# Designing a minibinder against RimM

How does a small protein grip a surface where oily and charged groups lie side by side? This site mixes leucines, prolines and a phenylalanine with amides, acids and bases, many of them on loops. A binder has to cover the nonpolar parts without stranding polar groups away from both water and partners.

The target is the ribosome maturation factor RimM from Candidatus Izimaplasma: MELITIGVITNTHGLKGTLKVKSFTDFKNERYKKGNTLYIAFKDELIPVTVTKFRSVKTIEHIDFDEFTNINQVEKYKGSDLRINADQKHDLPEDEFYFDELVGMEVYTNELIGKVQSVREVPQGELLEVDTGHKKKALIPFNKHFIKEVNKQENRITLLEWEGLI

The starting minibinder has 73 residues: MKINYYFEDPKGRYWEVDIDFDKKKIEITIDGEPLPIFRFDADNLKQIEKVLFYLAQVLGEKEVKKILEKMLQ

In silico complex, binder last:
């Protein structure tokens, strides 16, 4: 069974086992919908959990799971990856990418310019935040106007040649 | 003629756009740092359009509208 990381558990919320998750996916409504099975990666184990409710609070998801009713059951999972079965990838529209797959990919023009540090969702689409060694991250829209190719096997994202791109 | 436009985006980043038509330069900074990997130092209308298109993709059309409104004042 192949799993994809879609977020990280950052903290607990309240006393009944709600988890705060920093999401790496732009498909939060699909990934965290009620009834989905997710997996907590904890100490070389995969803990299956079933989503019962989620809500977004700013940039953090609050997610309830059927398996948890008490904070004592979940405090140990702080810092653990939250994963989903790769088979659910087929429920996505064609040409979409799981954003956890993009983090750490090398970004190229004619030469290596940096690595994807994170992917941010904004109303007009997704932005790659690329660490180029400068104090601020490069902000690159992840769409057909800026991206020539994504090669997962070579861990490489190639940008389109754009007039004004260095 | 020089245009200086600055604004804070929804994520709290402070943008500054400086257009100097006499020196034929466009400079963009975020929190005082140069915009990485994009350099807009040409003075033709195509470059201004590309800057605005990029900004619309990063910031949204609402902020680009505000920049255009300031350019018309």
């Amino acid at each position: 069974m192949e799993l994809i990381t879609i977020g990280v558990i950052t903290n607990t919320h309240g006393l009944k086992g709600t988890l705060k998750v920093k999401s790496f996916t732009d498909f939060k409504n699909e990934r965290y919908k009620k009834g989905n099975t997710l997996y907590i990666a904890f100490k070389d184990e995969l803990i299956p959990v079933t989503v019962t409710k989620f809500r977004s609070v700013k940039t953090i998801e609050h997610i309830d799971f059927d398996e948890f009713t008490n904070i004592n059951q979940v405090e140990k999972y702080k810092g653990s990856d939250l994963r989903i079965n790769a088979d659910q990838k087929h429920d996505l529209p064609e040409d979409e990418f799981y954003f956890d797959e993009l983090v750490g990919m090398e970004v190229y023009t004619n030469e290596l310019i940096g690595k994807v540090q994170s992917v941010r969702e904004v109303p007009q689409g997704e932005l790659l935040e690329v660490d180029t060694g400068h104090k601020k991250k490069a902000l690159i829209p992840f769409n057909k106007h800026f991206i020539k190719e994504v090669n997962k096997q070579e861990n490489r994202i190639t940008l389109l040649e754009w007039e004004g791109l260095i | 003629m020089k245009i200086n436009y600055y604004f804070e985006d929804p994520k709290g980043r402070y943008w500054e756009v400086d257009i100097d038509f006499d020196k034929k330069k466009i400079e963009i900074t975020i929190d005082g740092e140069p915009l990485p990997i994009f350099r807009f130092d040409a003075d033709n209308l195509k470059q201004i359009e590309k800057v605005l298109f990029y900004l619309a993709q990063v910031l949204g059309e609402k902020e680009v509208k505000k920049i255009l409104e300031k350019m018309l004042q």

Every structure and outcome here is computed, and none is measured in an assay. Each candidate is made from the best design so far, the incumbent, and compared with it. All substitutions are in the binder.

## Position 57 and strand 4

Q: What is the verdict on Q57R, in helix 1: tighter, looser or the same predicted binding?

A: Looser. Q57 lies against target P141 and F146, hydrogen-bonds to N143, and reaches Q124 through its backbone. With arginine, no reliable placement of the binder emerges, so there are no new contacts to inspect. A long, charged side chain may simply be a poor fit here. The starting design stays.

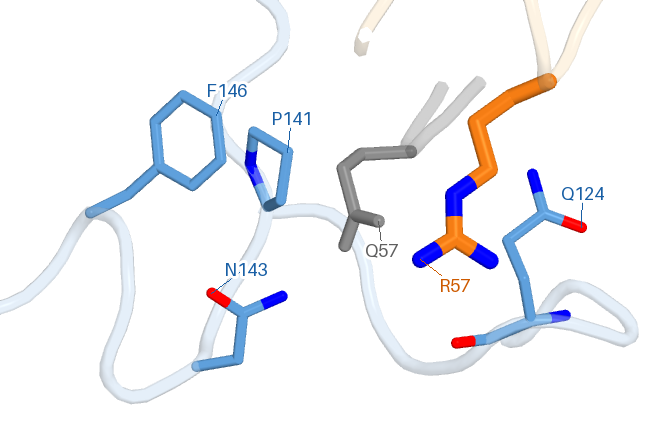
Q57R beside target Q124, P141, N143 and F146, with the old side chain gray, the new one orange and target residues blue. In every panel, a dashed line is a polar contact in that particular model; the text goes by what most predictions agree on, which may be fewer bonds.

Q: Is P36N, in strand 4, harmful or helpful?

A: Helpful, in the prediction. The proline rests on target K136 and A138, whereas the asparagine only grazes K137 and L139. The binder shifts, and its K11 leaves the like-charged target R120 for a salt bridge with E121. Removing proline frees a backbone NH and loosens the strand's geometry, which may allow this repositioning. The candidate becomes the incumbent.

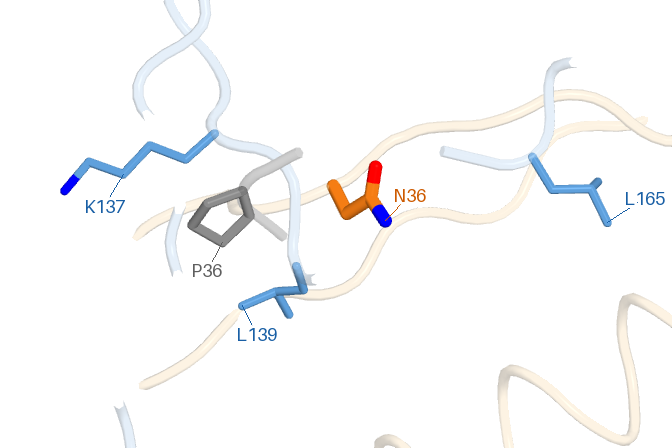
P36N with target K137, L139 and L165.

Q: What do E33Q in strand 4, plus V51L and Q57L in helix 1, do to the interaction?

A: They are predicted to loosen it. Q33 gives up a salt bridge with target K137, and L51 keeps little of the valine's contact with L165. L57 still covers P141 and F146 but cannot hydrogen-bond to N143. Any of these losses could contribute, and none of the substitutions is kept.

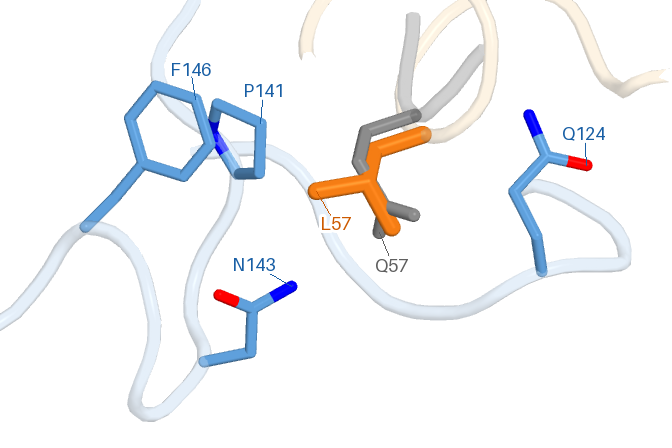
Q57L among target Q124, P141, N143 and F146.

Q: What happens to predicted affinity when Q57N is introduced?

A: It holds about steady. Asparagine is one carbon shorter, yet it preserves the hydrogen bonds to target Q124 and N143 and the packing against P141 and F146. The neutral amide seems to matter more than its exact reach. The incumbent keeps its place, and its glutamine.

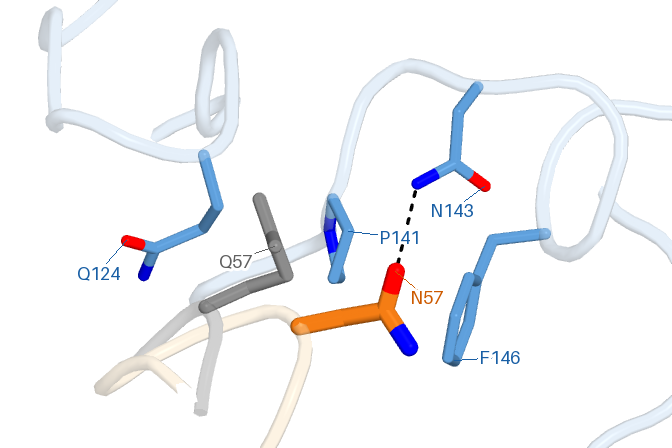
Q57N beside target Q124, P141, N143 and F146.

Q: In what direction, if any, do E27L and I28L in strand 3, together with Q57G, move predicted binding?

A: Downward. L27 forfeits a salt bridge with target K136, and L28 loses a faint touch on L139. Glycine at 57 has no side chain to cover P141 and F146 or bond to N143, and it tends to destabilize helices. The blame cannot be divided, and the set is dropped.

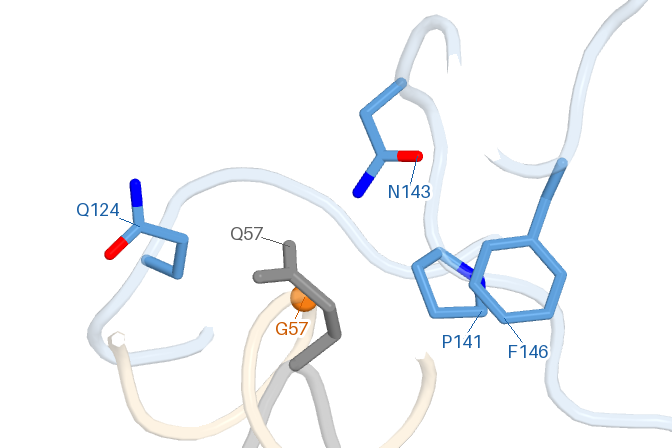
Q57G with target Q124, P141, N143 and F146.

## The face of helix 1

Q: Does F53L give tighter, looser or the same predicted binding?

A: Looser. Both residues meet target H145, F146 and W162, so a change of partners is not the explanation. A flat ring plausibly fits this aromatic cluster better than a smaller, branched side chain. New hydrogen bonds from binder R39 and Q47 to the target backbone do not compensate, and F53 stays.

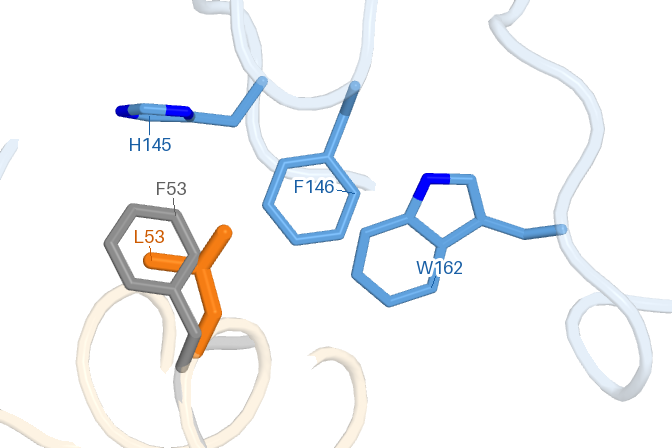
F53L against target H145, F146 and W162.

Q: Are I26A in strand 3, Y54W and Q57N, taken together, harmful or helpful?

A: Helpful, by the computation. Position 26 has no lasting target contact before or after. W54 keeps the tyrosine's hydrogen bond to the backbone of target L139 and its packing on P141 and F146, while also reaching L127. N57 retains N143 and adds H145, though it lets go of Q124. The binder moves, bringing its L35 onto target R120 and L127 and its W15 onto P123.

Tryptophan offers a broader nonpolar face while still donating a hydrogen bond, which makes it an attractive explanation, but it is never tested alone. All three substitutions pass into the new incumbent.

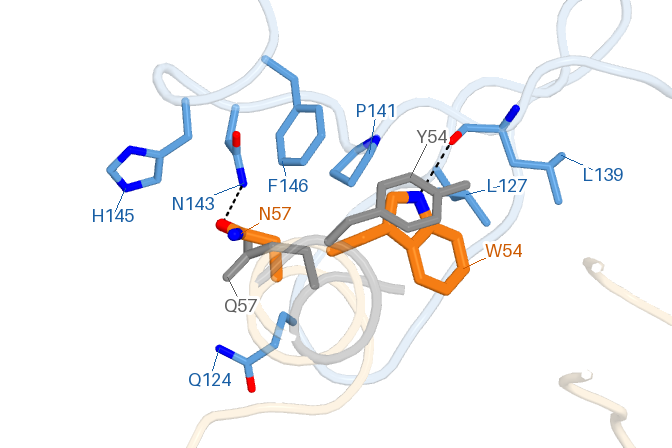
Y54W and Q57N with target L127, L139, P141, N143, H145 and F146.

Q: What do N57I, V58I and G60P, at the end of helix 1 and in the loop beyond, do to the interaction?

A: They loosen it greatly in the prediction, leaving no trustworthy pose. In the incumbent, N57 bonds to target N143, V58 sits against V122 and pairs its backbone with Q124, and G60 brushes Q124. The candidate removes the amide, adds bulk and stiffens the turn all at once. Any of these could be responsible, and all are discarded.

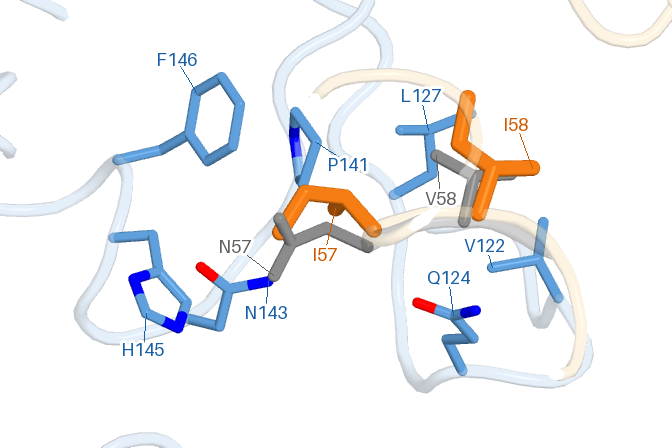
N57I and V58I near target V122, Q124, P141, N143 and F146.

## The binder's sheet and the loop at position 11

Q: What happens to predicted affinity with K11D, in the loop before strand 2?

A: It falls. K11 lies against target E121 and forms a salt bridge with it, while aspartate hardly reaches that residue. Reversing the charge presumably turns attraction into repulsion. Binder L35 also loses target L127. The lysine is retained.

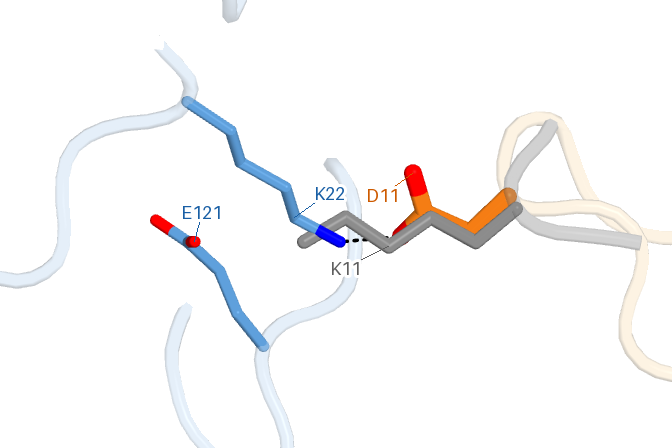
K11D with target K22 and E121.

Q: Which way, if any, do L35A and R39F in strand 4, with K46I in helix 1, move predicted binding?

A: Far downward, and the complex can no longer be modelled with confidence. In the incumbent, L35 covers target R120, L127 and L139, K46 pairs with E163, and R39 has no persistent partner. Shrinking the leucine and removing the lysine's charge are both plausible causes, but this candidate cannot separate them. The incumbent stands.

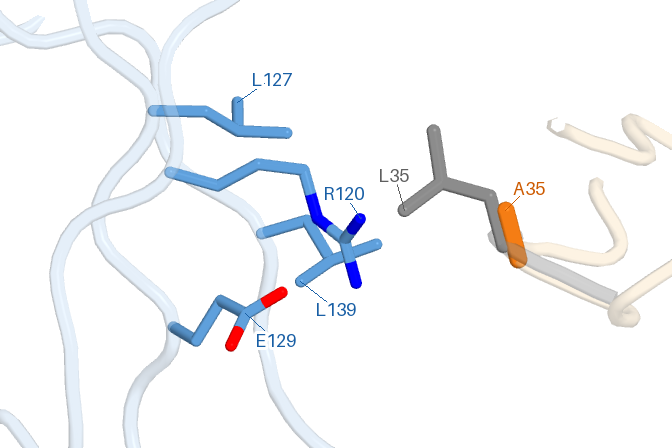
L35A with target R120, L127, E129 and L139.

Q: What is the verdict on L35P: tighter, looser or the same?

A: Much looser, as modelled. Proline abandons target R120, L127 and L139 and merely skims K136. Binder N36 loses its hydrogen bond to K136, and W54 loses L127. Leucine probably supplies the reach needed to cover the two target leucines and the hydrocarbon stem of R120, and proline may also distort the strand. L35 remains.

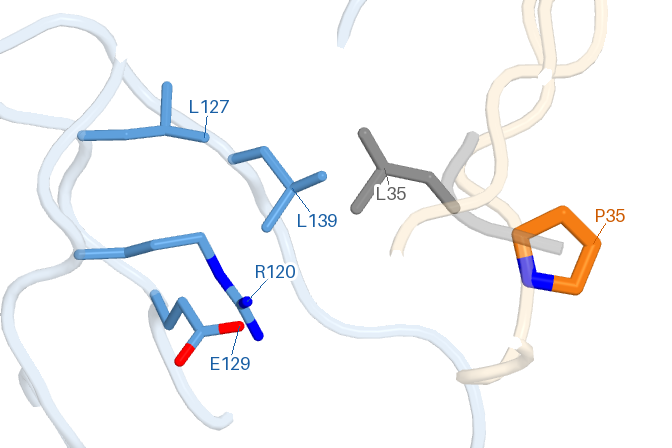
L35P beside target R120, L127, E129 and L139.

## Where helix and sheet meet the target

Q: Is F53L harmful or helpful now that W54 and N57 are its neighbours?

A: Very harmful, by prediction. F53 still nestles against target H145, F146 and W162, and with leucine no credible pose is found. The direction matches the earlier test and the cost is larger, supporting the inference that this cluster prefers a ring. The phenylalanine stays.

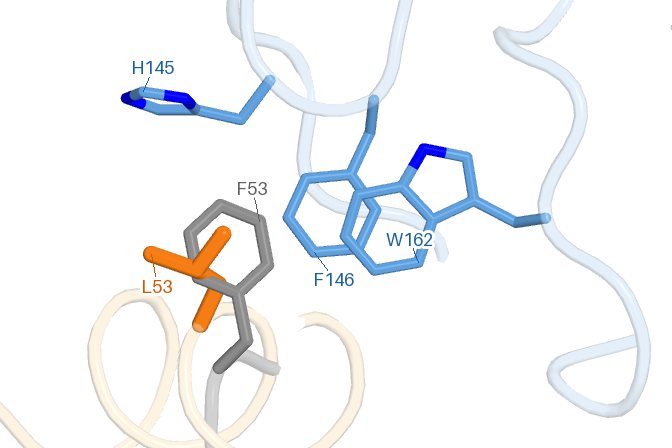
F53L with the target's aromatic H145, F146 and W162.

Q: What does R13Y, in strand 2, do to the interaction?

A: It loosens the modelled interaction. R13 hydrogen-bonds to the backbone of target E121, whereas tyrosine makes only glancing contact with R120. The binder slides, gaining some contacts but pulling its W15 off target P123 and its L35 off R120 and L127. Arginine's long, flexible donor may help hold the sheet in position, and it is kept.

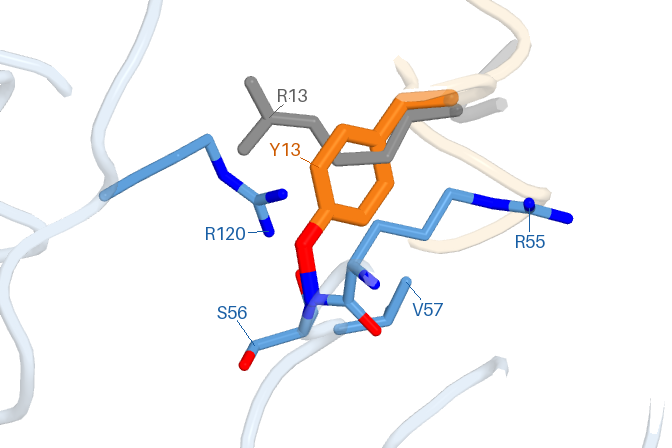
R13Y with target R55, S56, V57 and R120.

Q: What happens to predicted affinity when L59I enters helix 1?

A: It rises. Both isomers make only marginal contact with target P123 and Q124. Elsewhere, binder I37 loses a backbone hydrogen bond to K136, and F38 and K50 come away from L165. The contacts do not explain the gain. This candidate becomes the incumbent.

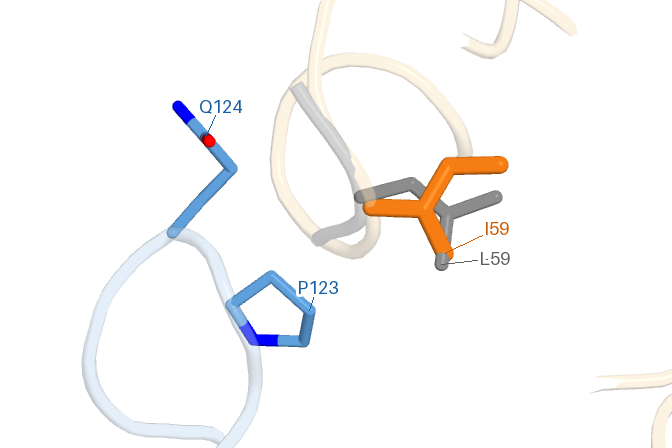
L59I near target P123 and Q124.

Q: In what direction, if any, does I37V, in strand 4, move predicted binding?

A: It stays about where it is. Isoleucine and valine alike scarcely meet target K136, and both are branched residues suited to a strand, so the missing carbon probably has little to do. The incumbent keeps I37.

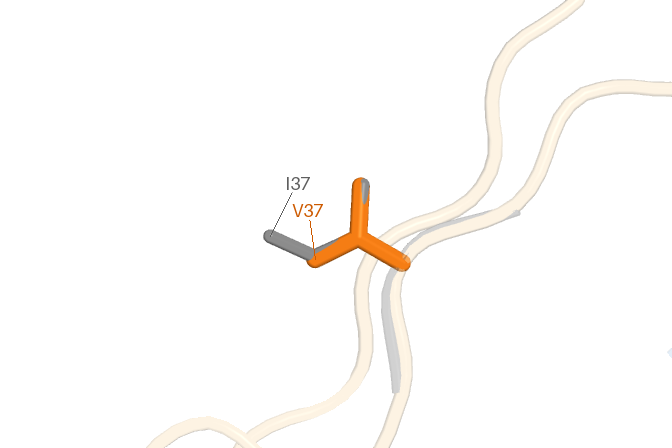
I37V, with no target residue close enough to be drawn.

Q: Does L35I, in the same strand, give tighter, looser or the same predicted binding?

A: Looser. Isoleucine loses target L127 and only brushes R120 and L139. Binder N36 loses its bond to K136 and W54 its packing on L139, although contacts appear elsewhere. The two isomers are equal in size, but leucine branches farther from the backbone, which likely puts its bulk where this patch needs it. The substitution is dropped.

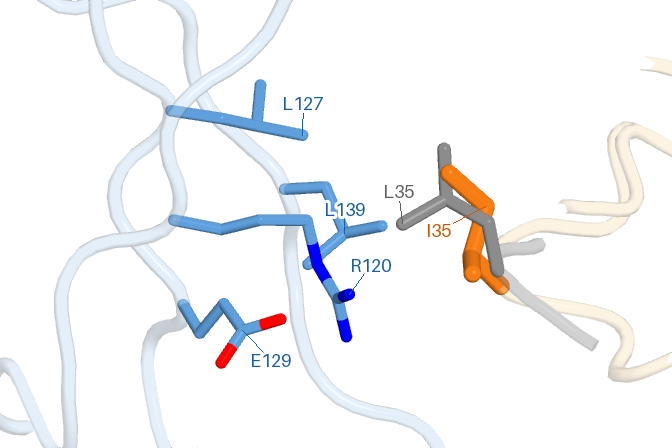
L35I with target R120, L127, E129 and L139.

## What the RimM surface asks for

The best design carries I26A, P36N, Y54W, Q57N and L59I. It is predicted to bind far better than the start, and its interface is modelled with confidence.

Its sequence is: MKINYYFEDPKGRYWEVDIDFDKKKAEITIDGEPLNIFRFDADNLKQIEKVLFWLANVIGEKEVKKILEKMLQ

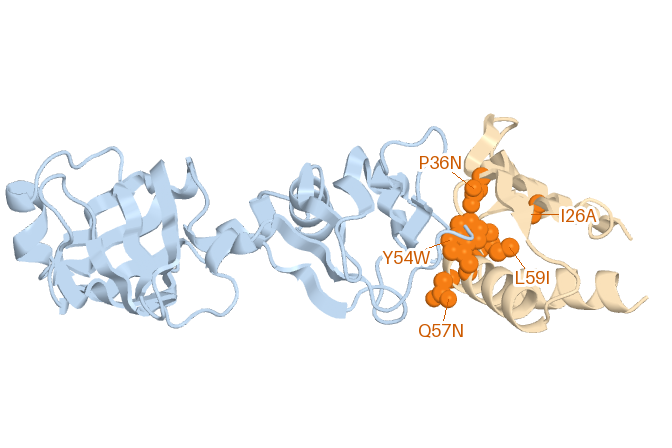
The whole final complex, with the target pale blue, the binder pale orange and side chains that differ from the start as orange spheres.

The predictions favor a nonpolar centre built around the binder's helix 1 and strand 4. Position 53 wants phenylalanine against target H145 and F146. Position 35 wants leucine across R120, L127 and L139. Tryptophan at 54 covers L139, P141, F146 and I166 while bonding to the L139 backbone, although its individual contribution is untested. V58 meets target V122 and pairs with the backbone of Q124.

Around that centre, the predictions favor matched polar groups: a neutral amide at 57 for target N143, lysine at 11 for the charge of E121, and arginine at 13 for its backbone. Binder K50 also pairs with target E161 and E163. Asparagine is preferred to proline at 36, where it ends up bonding to target K136. Isoleucine is preferred at 59 for unclear reasons, and 37 tolerates valine.

They argue against arginine at 57, aspartate at 11, tyrosine at 13, leucine at 53, and proline or isoleucine at 35. Every candidate lacking an amide at 57 fares worse, though most carry other substitutions too. At the centre, being hydrophobic appears not to be enough, and the side chain also needs the shape of the patch it covers.